# A helical minibinder against a Paracoccus invasion associated locus B protein

The target is an invasion associated locus B family protein from Paracoccus. Its binding site spans strands and loops, mixing nonpolar side chains with polar groups and exposed backbone.

Target sequence: MIRFDSAALGLAGLLLAVTGAQAQEPATCDPATDRCSGLVRLVAEGDQTFATVSLQVGKSRADAVLFVIAPLGIAARPGVRIVANPGAVEIPLPLDVCFPDGCRASADLSAEQLAQVTGAQTLSVQFIPFSSTETVSGELAVADLIAPLRQAGVNLP

Starting binder, 67 residues: SKYKNMSEQQEYMFMSFIGNMVMFVRNGAISEDQAYEILEDYVKQYPKLAEDERKVWEEDFEELLNS

Backbone model:
């Protein structure tokens, strides 16, 4: 579910959070590489995609990559940021490449970062629209990203 | 193509981009005037669109914003 959070007007013009999570989908696993991906699509008003978040991990290894597909029209140099809560753990995701349907950002997660992500309750996906000083954010429940991976047999912290 | 100086694929990208600007306006991250400025900057890569078809894309933006 996507929610608008327009609190904190006086806090230096920061931003409004928009969002909630889509329905949970089964993980996708590649038997050739033994890696699985969990995926959540965050949808804004009017069925517009705010972002797509994916966690890719090996079933027998702890190495992980966090991906975000962000919309065209964001400021490229700041990239994307994930904030895991509680704990406010920040993970910067630089942009890798842009396609007609969005820009992919990614980060290789350390074992500590993976544990922080899988142990969180929510992830906030954040970026800055071009020519804006405002950060927009979208929130997903970590369980929507992680539970399908565990059901697929992925050994997560 | 709705825009005679764009291919169908370019038009698809532009309509998707208008949708992103609408999303940012609704979110409060940019104003309508900022969205117009960004869209004007986008269309500069298509000079005939910027001059001859301005009303068309402005109407698309307004329609989507108000839907």
């Amino acid at each position: 579910m996507i929610r608008f959070d327009s609190a904190a007007l006086g806090l230096a013009g920061l931003l409004l959070a928009v969002t909630g999570a889509q329905a949970q989908e089964p993980a996708t696993c590649d038997p050739a590489t033994d890696r699985c991906s969990g995926l959540v699509r965050l949808v804004a008003e009017g069925d517009q995609t705010f972002a797509t978040v994916s966690l890719q991990v090996g079933k027998s290894r702890a190495d992980a990559v966090l991906f975000v597909i962000a919309p065209l029209g964001i400021a490229a140099r700041p990239g994307v940021r994930i904030v895991a809560n509680p704990g406010a753990v920040e993970i910067p995701l630089p942009l890798d490449v842009c396609f007609p349907d969005g820009c992919r950002a990614s980060a290789d997660l350390s074992a500590e970062q993976l544990a922080q992500v899988t142990g969180a309750q929510t992830l906030s996906v954040q970026f800055i629209p071009f020519s804006s000083t405002e950060t927009v954010s979208g929130e997903l429940a970590v369980a929507d990203l992680i539970a399908p991976l565990r059901q697929a047999g992925v050994n997560l912290p | 193509s709705k825009y005679k100086n764009m291919s169908e694929q370019q038009e698809y990208m532009f309509m998707s981009f208008i949708g992103n600007m609408v999303m940012f306006v609704r979110n409060g991250a940019i104003s309508e005037d900022q969205a117009y400025e960004i869209l004007e900057d986008y269309v500069k890569q298509y000079p005939k669109l910027a001059e001859d078809e301005r009303k068309v894309w402005e109407e698309d933006f307004e329609e989507l914003l108000n839907s």

The binder's first helix lies along target P100, the P71–G73 loop and the strand residues A44, Q48 and F50. The following loop and second helix meet target P129–S132. Every structure and outcome here comes from prediction, and nothing has been measured. Each mutant is built from and compared with the reference, the best design up to that point.

## F17M and A29G

Binder F17 rests on target L72 and G73, while loop residue A29 touches target P129 and hydrogen-bonds through its backbone to S132. With both changes, the binder is predicted to underperform the reference. No reliable pose emerges. Glycine removes a methyl group and may loosen the loop, but either change could be responsible.

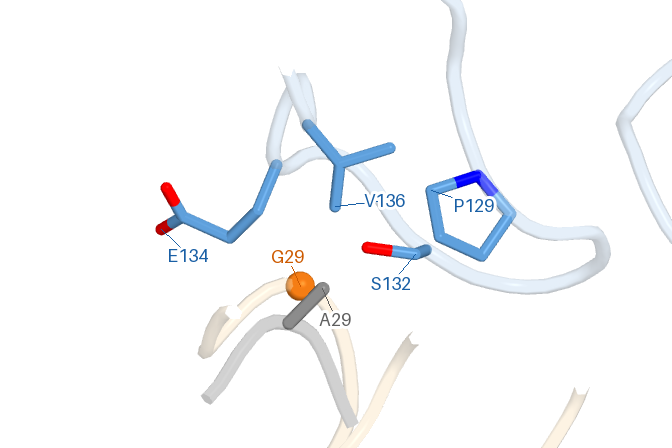
A29G near target P129, S132, E134 and V136, with the old side chain gray, the new one orange and target residues blue. Dashes in these pictures mark polar contacts in a single prediction; the text goes by what most predictions agree on, which may be fewer bonds.

## F17M, M23Q, R26L and N27I

In the first helix, F17 covers target L72 and G73, M23 lies against A44, Q48, F50 and P71, R26 grazes E45 and G46, and N27 meets L16 and V136. After these changes, the binder is expected to bind far more loosely. Its placement is uncertain. A polar amide in methionine's largely nonpolar seat is one plausible cost.

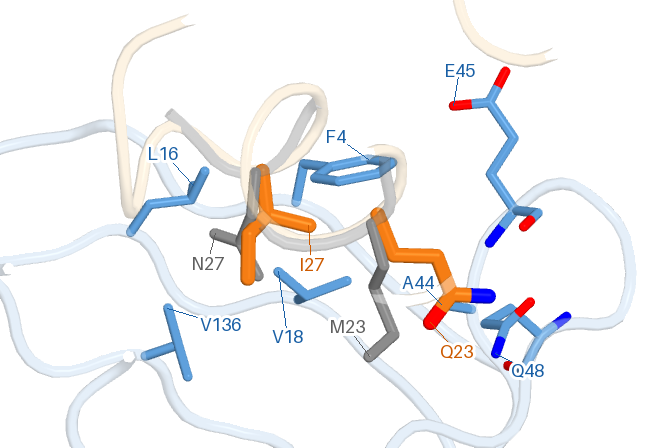
M23Q and N27I, overlaid on the reference pose, near target L16, A44, Q48 and V136.

## F24M

Binder F24 sits among target P71, G73, F127 and P129. Relative to the reference, F24M makes a much poorer predicted binder, with no dependable pose. Methionine is also hydrophobic, so the loss suggests that this patch needs the broad, rigid face of a ring.

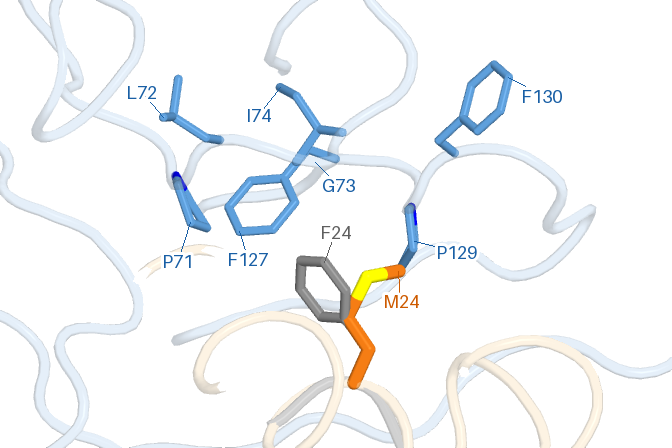
F24M, overlaid on the reference pose, near target P71, G73, F127 and P129.

## N20V and Q34N

Binder N20 touches target P71 and hydrogen-bonds to Q48 and the L72 backbone. Q34, in the second helix, bonds to the backbone of target S131. The computed effect of the pair on binding is strongly negative, and the pose is unresolved. Valine's side chain cannot hydrogen-bond, and asparagine may fall short of S131.

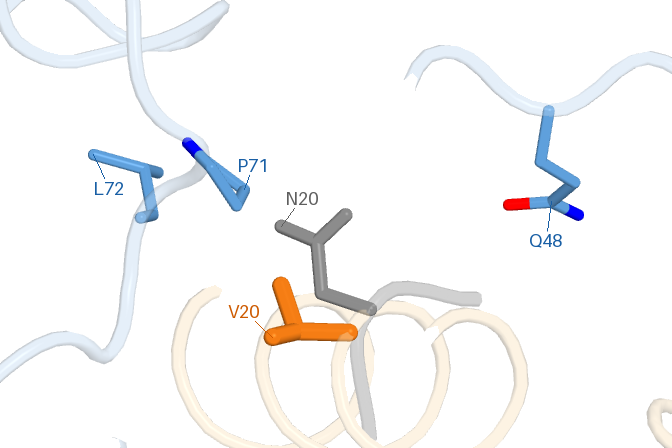
N20V beside target Q48, P71 and L72.

## G19Y, N20A, R26Q and A29K

Binder G19 skims target Q48, and R26 skims E45 and G46. N20 bonds to target Q48 and L72, and A29 fits against P129. Upon these changes, the complex is predicted to form far less readily. No trustworthy pose results. Alanine gives up N20's polar group, while tyrosine and lysine may crowd positions that held small residues.

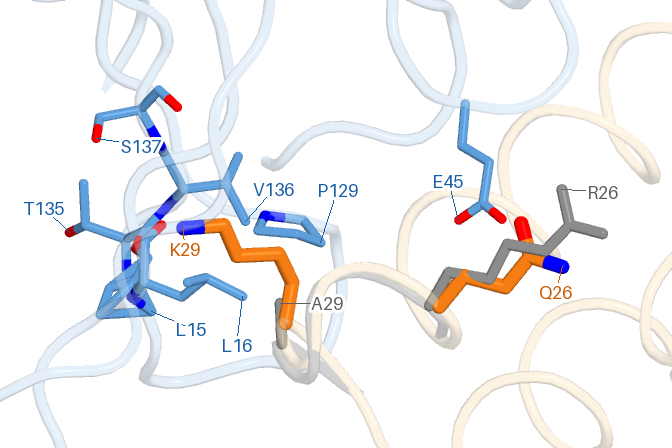
A29K and R26Q, overlaid on the reference pose, near target E45, P129 and V136.

## M21A and I38L

Binder M21 brushes target L72 and G73, and I38, in the second helix, leans on F130. As long as both changes are included, the binder is expected to fall far behind the reference. The model cannot place it securely. Such modest contacts do not explain the loss, though removing methionine could disturb the binder's own packing.

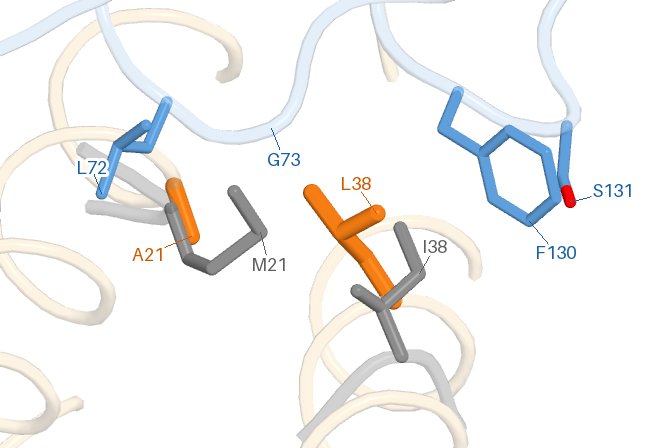
I38L and M21A near target L72, G73, F130 and S131.

## R26Y

Binder R26 makes glancing contact with target E45 and G46. After R26Y, the binder is predicted to bind more loosely, and its pose becomes uncertain. Tyrosine removes a positive charge near the target's glutamate, an attraction that may matter even without close contact.

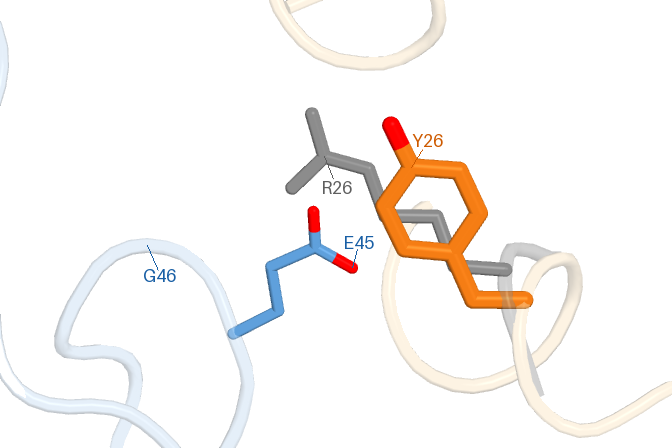
R26Y beside target E45 and G46.

## M21T and I38E

Binder M21 lies at the edge of target L72 and G73, and I38 contacts F130. Relative to the reference, this mutant is a far poorer binder in the model, with no settled pose. Glutamate brings charge toward an aromatic surface, and threonine suits helices less well than methionine. Either could contribute.

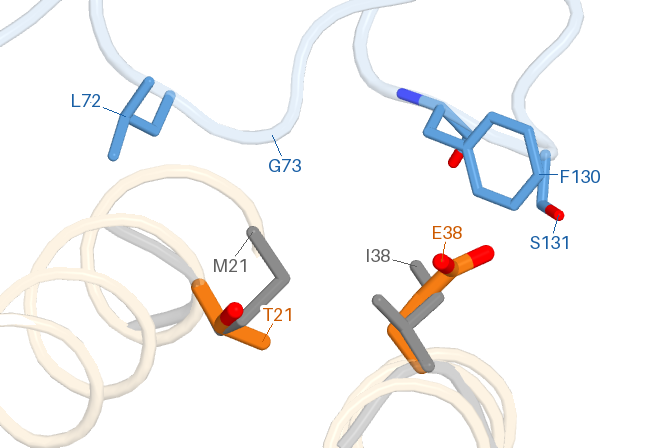
I38E and M21T, overlaid on the reference pose, near target L72, G73, F130 and S131.

## M13R, N20Y, Q34N and I38V

Binder M13 and I38 rest on target P100 and F130, respectively. N20 bonds to target Q48 and L72, and Q34 to S131. The predicted effect on binding is sharply negative, and no convincing pose appears. Tyrosine may be too bulky for position 20, but the other changes obscure its share.

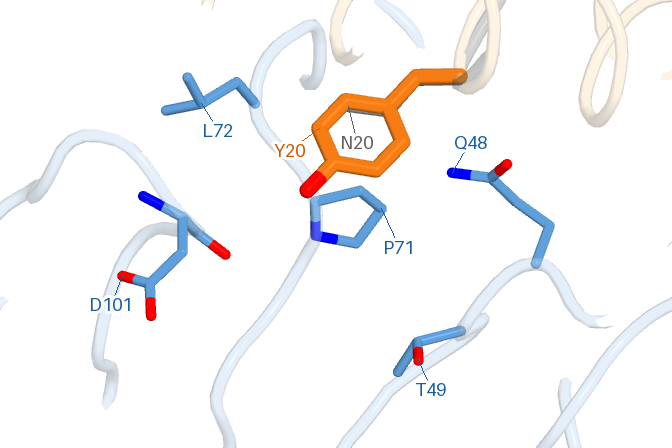
N20Y, overlaid on the reference pose, near target Q48, P71 and L72.

## I30L

Binder loop residue I30 only grazes target P129, F130 and S132. Upon I30L, the complex is predicted to form more readily. Leucine settles against target P129 and S132. It branches one carbon farther from the backbone, which probably lets the same bulk fit this loop more closely. The mutant becomes the reference.

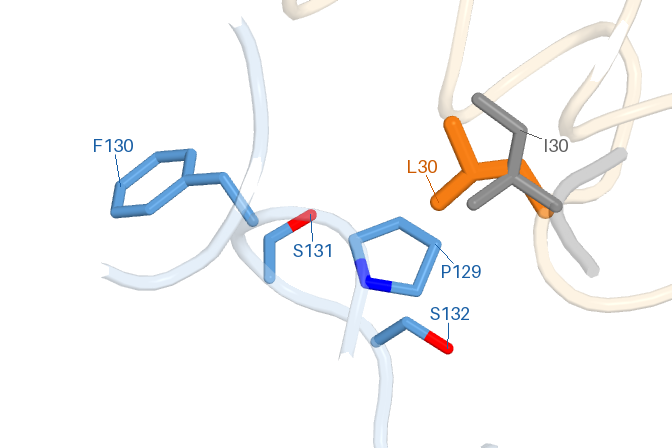
I30L beside target P129, F130, S131 and S132.

## N27L and I38Y

In this reference, binder N27 lightly touches target L14, L16 and V136, and I38 brushes F130 and S131. With both changes included, the binder is expected to outbind the reference. L27 nestles against target V18, F50 and V136, while Y38 lies on G73 and F130 and hydrogen-bonds to the G73 backbone. Binder Q9 gains target P100, and L30 loses P129. Both new side chains plausibly cover nonpolar surface better, and both are carried forward.

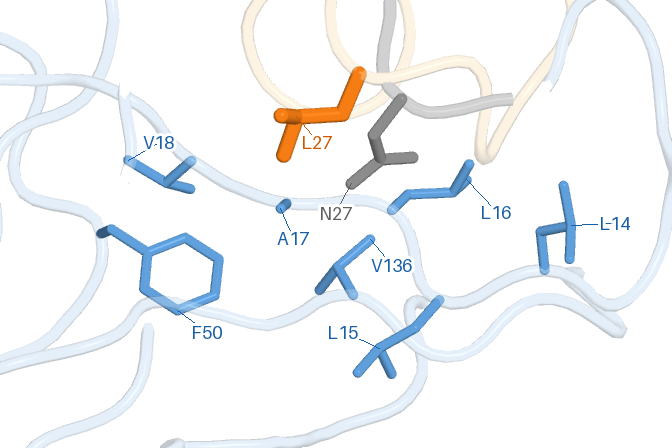
N27L near target L16, V18, F50 and V136.

## N20S

Binder N20 still touches target P71 and bonds to Q48 and the L72 backbone. After N20S, the binder is predicted to bind more loosely. Serine keeps the L72 bond but loses Q48 and P71, probably because it is shorter. Binder S16 and R26 gain backbone bonds to target P100 and E45, respectively, but L30 leaves S132 and Y38 leaves G73. In this setting, the exchange appears unfavorable.

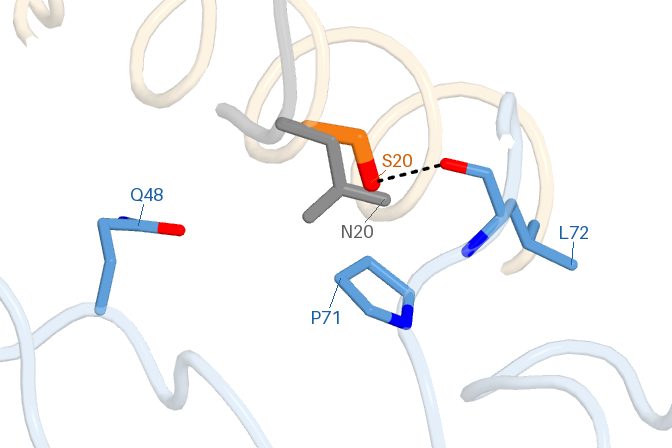
N20S beside target Q48, P71 and L72.

## Q9Y, M13Y, N20D and L30M

Binder Q9 and M13 contact target P100, N20 bridges Q48 and L72, and L30 rests on S132. Relative to the reference, these changes make a much poorer predicted binder. Y9 retains target P100, Y13 adds L72 and F99, and D20 preserves the hydrogen bonds. However, M30 merely skims target P129, L27 loses V18, and Y38 loses G73. Partly burying aspartate's charge may cost more than the added contacts return, though no change is isolated.

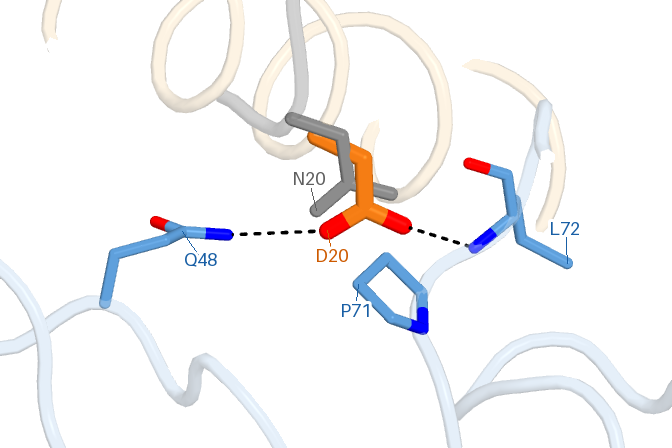
N20D beside target Q48, P71 and L72.

## R26K

Binder R26 now lies against target E45. The computed effect of R26K on binding is about neutral. Lysine keeps that contact and forms a salt bridge with E45, while binder L27 loses target V18. Either positive side chain seems adequate here, and the reference retains arginine.

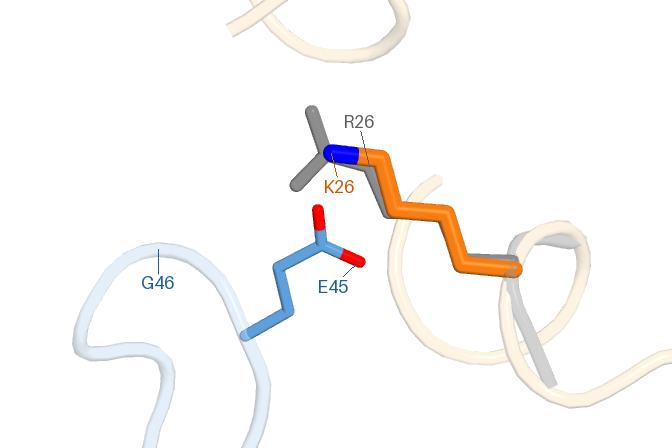
R26K beside target E45 and G46.

## R26I

This change again replaces the binder arginine that meets target E45. Upon R26I, the complex is expected to form less readily. Short, uncharged isoleucine hardly reaches E45. Together with the tyrosine and lysine mutants, this suggests a preference for a long, positive side chain.

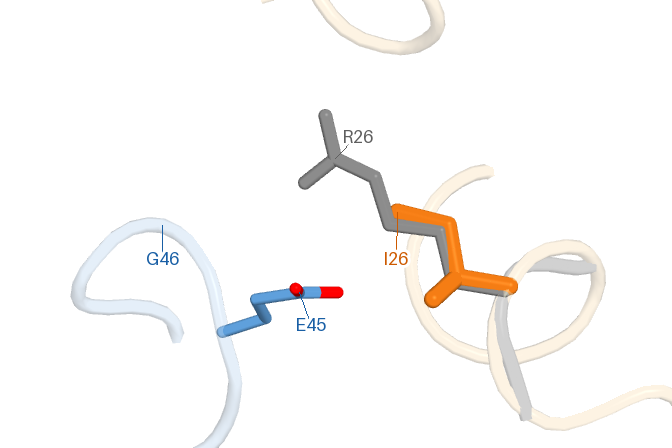
R26I beside target E45 and G46.

## N5H and F17N

Binder N5, in a loop, has no persistent target contact, whereas F17 covers target L72 and G73. With these changes included, the binder is predicted to outperform the reference. H5 stays clear of the target, and N17 retains only L72. Binder M13 gains target L72, M21 gains G73 and F24 gains I74, although Y38 loses its hydrogen bond to G73. Removing the ring may let the helix settle differently, but a contribution from H5 cannot be excluded. Both changes are kept.

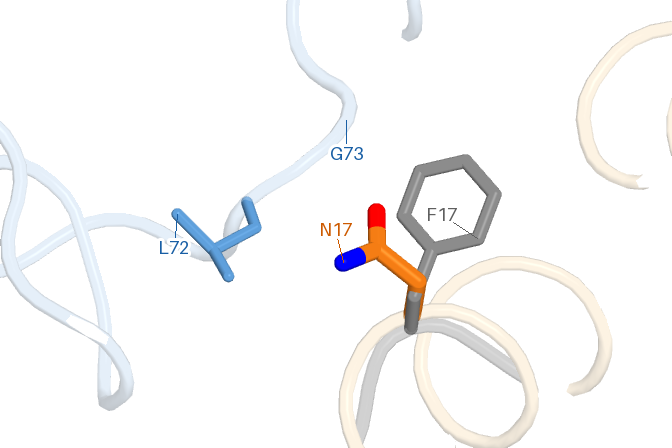
F17N beside target L72 and G73.

## Y12K, M13W, N20S and R26K

Binder Y12 touches target P100 and D101, M13 touches L72 and P100, N20 contacts P71 and bonds to Q48 and L72, and R26 grazes E45. After these changes, the binder is expected to bind tighter. W13 spreads across target L72, C98, F99 and P100. K12 keeps P100, S20 keeps the L72 bond, and K26 stays marginal. Binder S16 gains target L72 and a bond to the P100 backbone, while Q9 and M21 lose P100 and G73, respectively.

Tryptophan's broad ring may offset what serine gives up, but the credit cannot be divided. N20S was unfavorable alone, so it may be a cost or may suit its new neighbors. All four changes are carried forward.

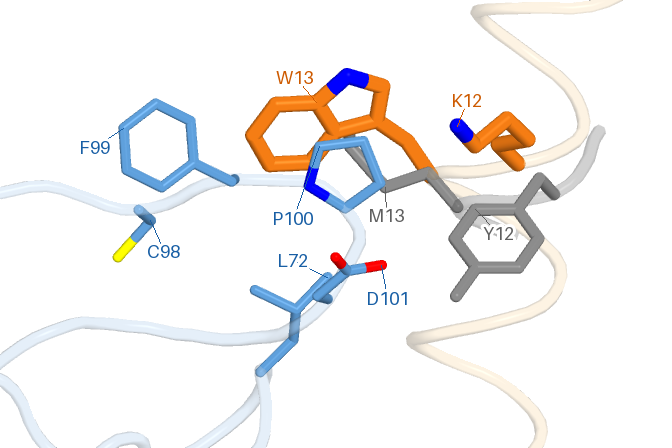
M13W and Y12K near target L72, C98, F99, P100 and D101.

## The resulting design

The best design combines N5H, Y12K, M13W, F17N, N20S, R26K, N27L, I30L and I38Y. It is predicted to bind far better than the start, with a confidently modelled interface.

Final binder: SKYKHMSEQQEKWFMSNIGSMVMFVKLGALSEDQAYEYLEDYVKQYPKLAEDERKVWEEDFEELLNS

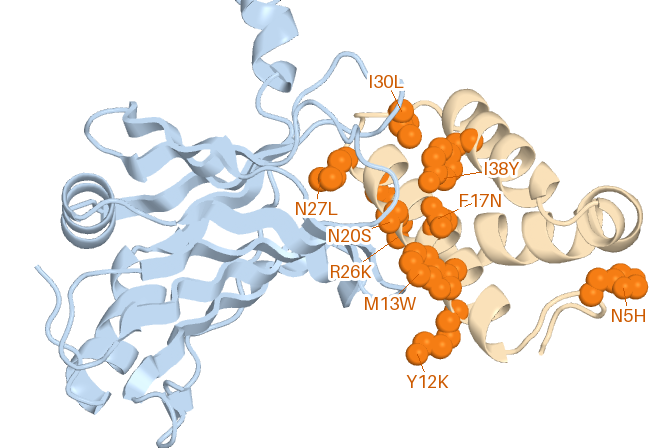
The whole final complex, with the target pale blue, the binder pale orange and side chains that differ from the start as orange spheres.

## What this target wants from a binder

The predictions favor a helix with a nonpolar face. The clearest case is binder F24, whose ring meets target P71, I74, F127 and P129. Alongside it, the best design places W13 over target L72 and C98–P100, M23 against A44, F50 and P71, and L27 against F50 and V136. Beyond that helix, it sets small A29 and leucine at 30 against target P129 and S132, and Y38 on G73 and F130. Of these, only positions 24 and 30 are tested singly.

Polar groups complete the modelled fit. Binder S16, S20 and Q34 bond to the target backbone at P100, L72 and S131, respectively. Position 20 appears to suit a compact, uncharged hydrogen-bonding residue, with the choice possibly depending on its neighbors. Position 26 favors arginine or lysine near target E45, and position 17 needs no ring.

The predictions argue against methionine at 24 and uncharged, hydrophobic residues at 26. More tentatively, since the evidence comes from combined changes, they discourage nonpolar, bulky or acidic residues at 20, shorter side chains at 21 or 34, glutamine at 23, glycine or lysine at 29, and glutamate at 38.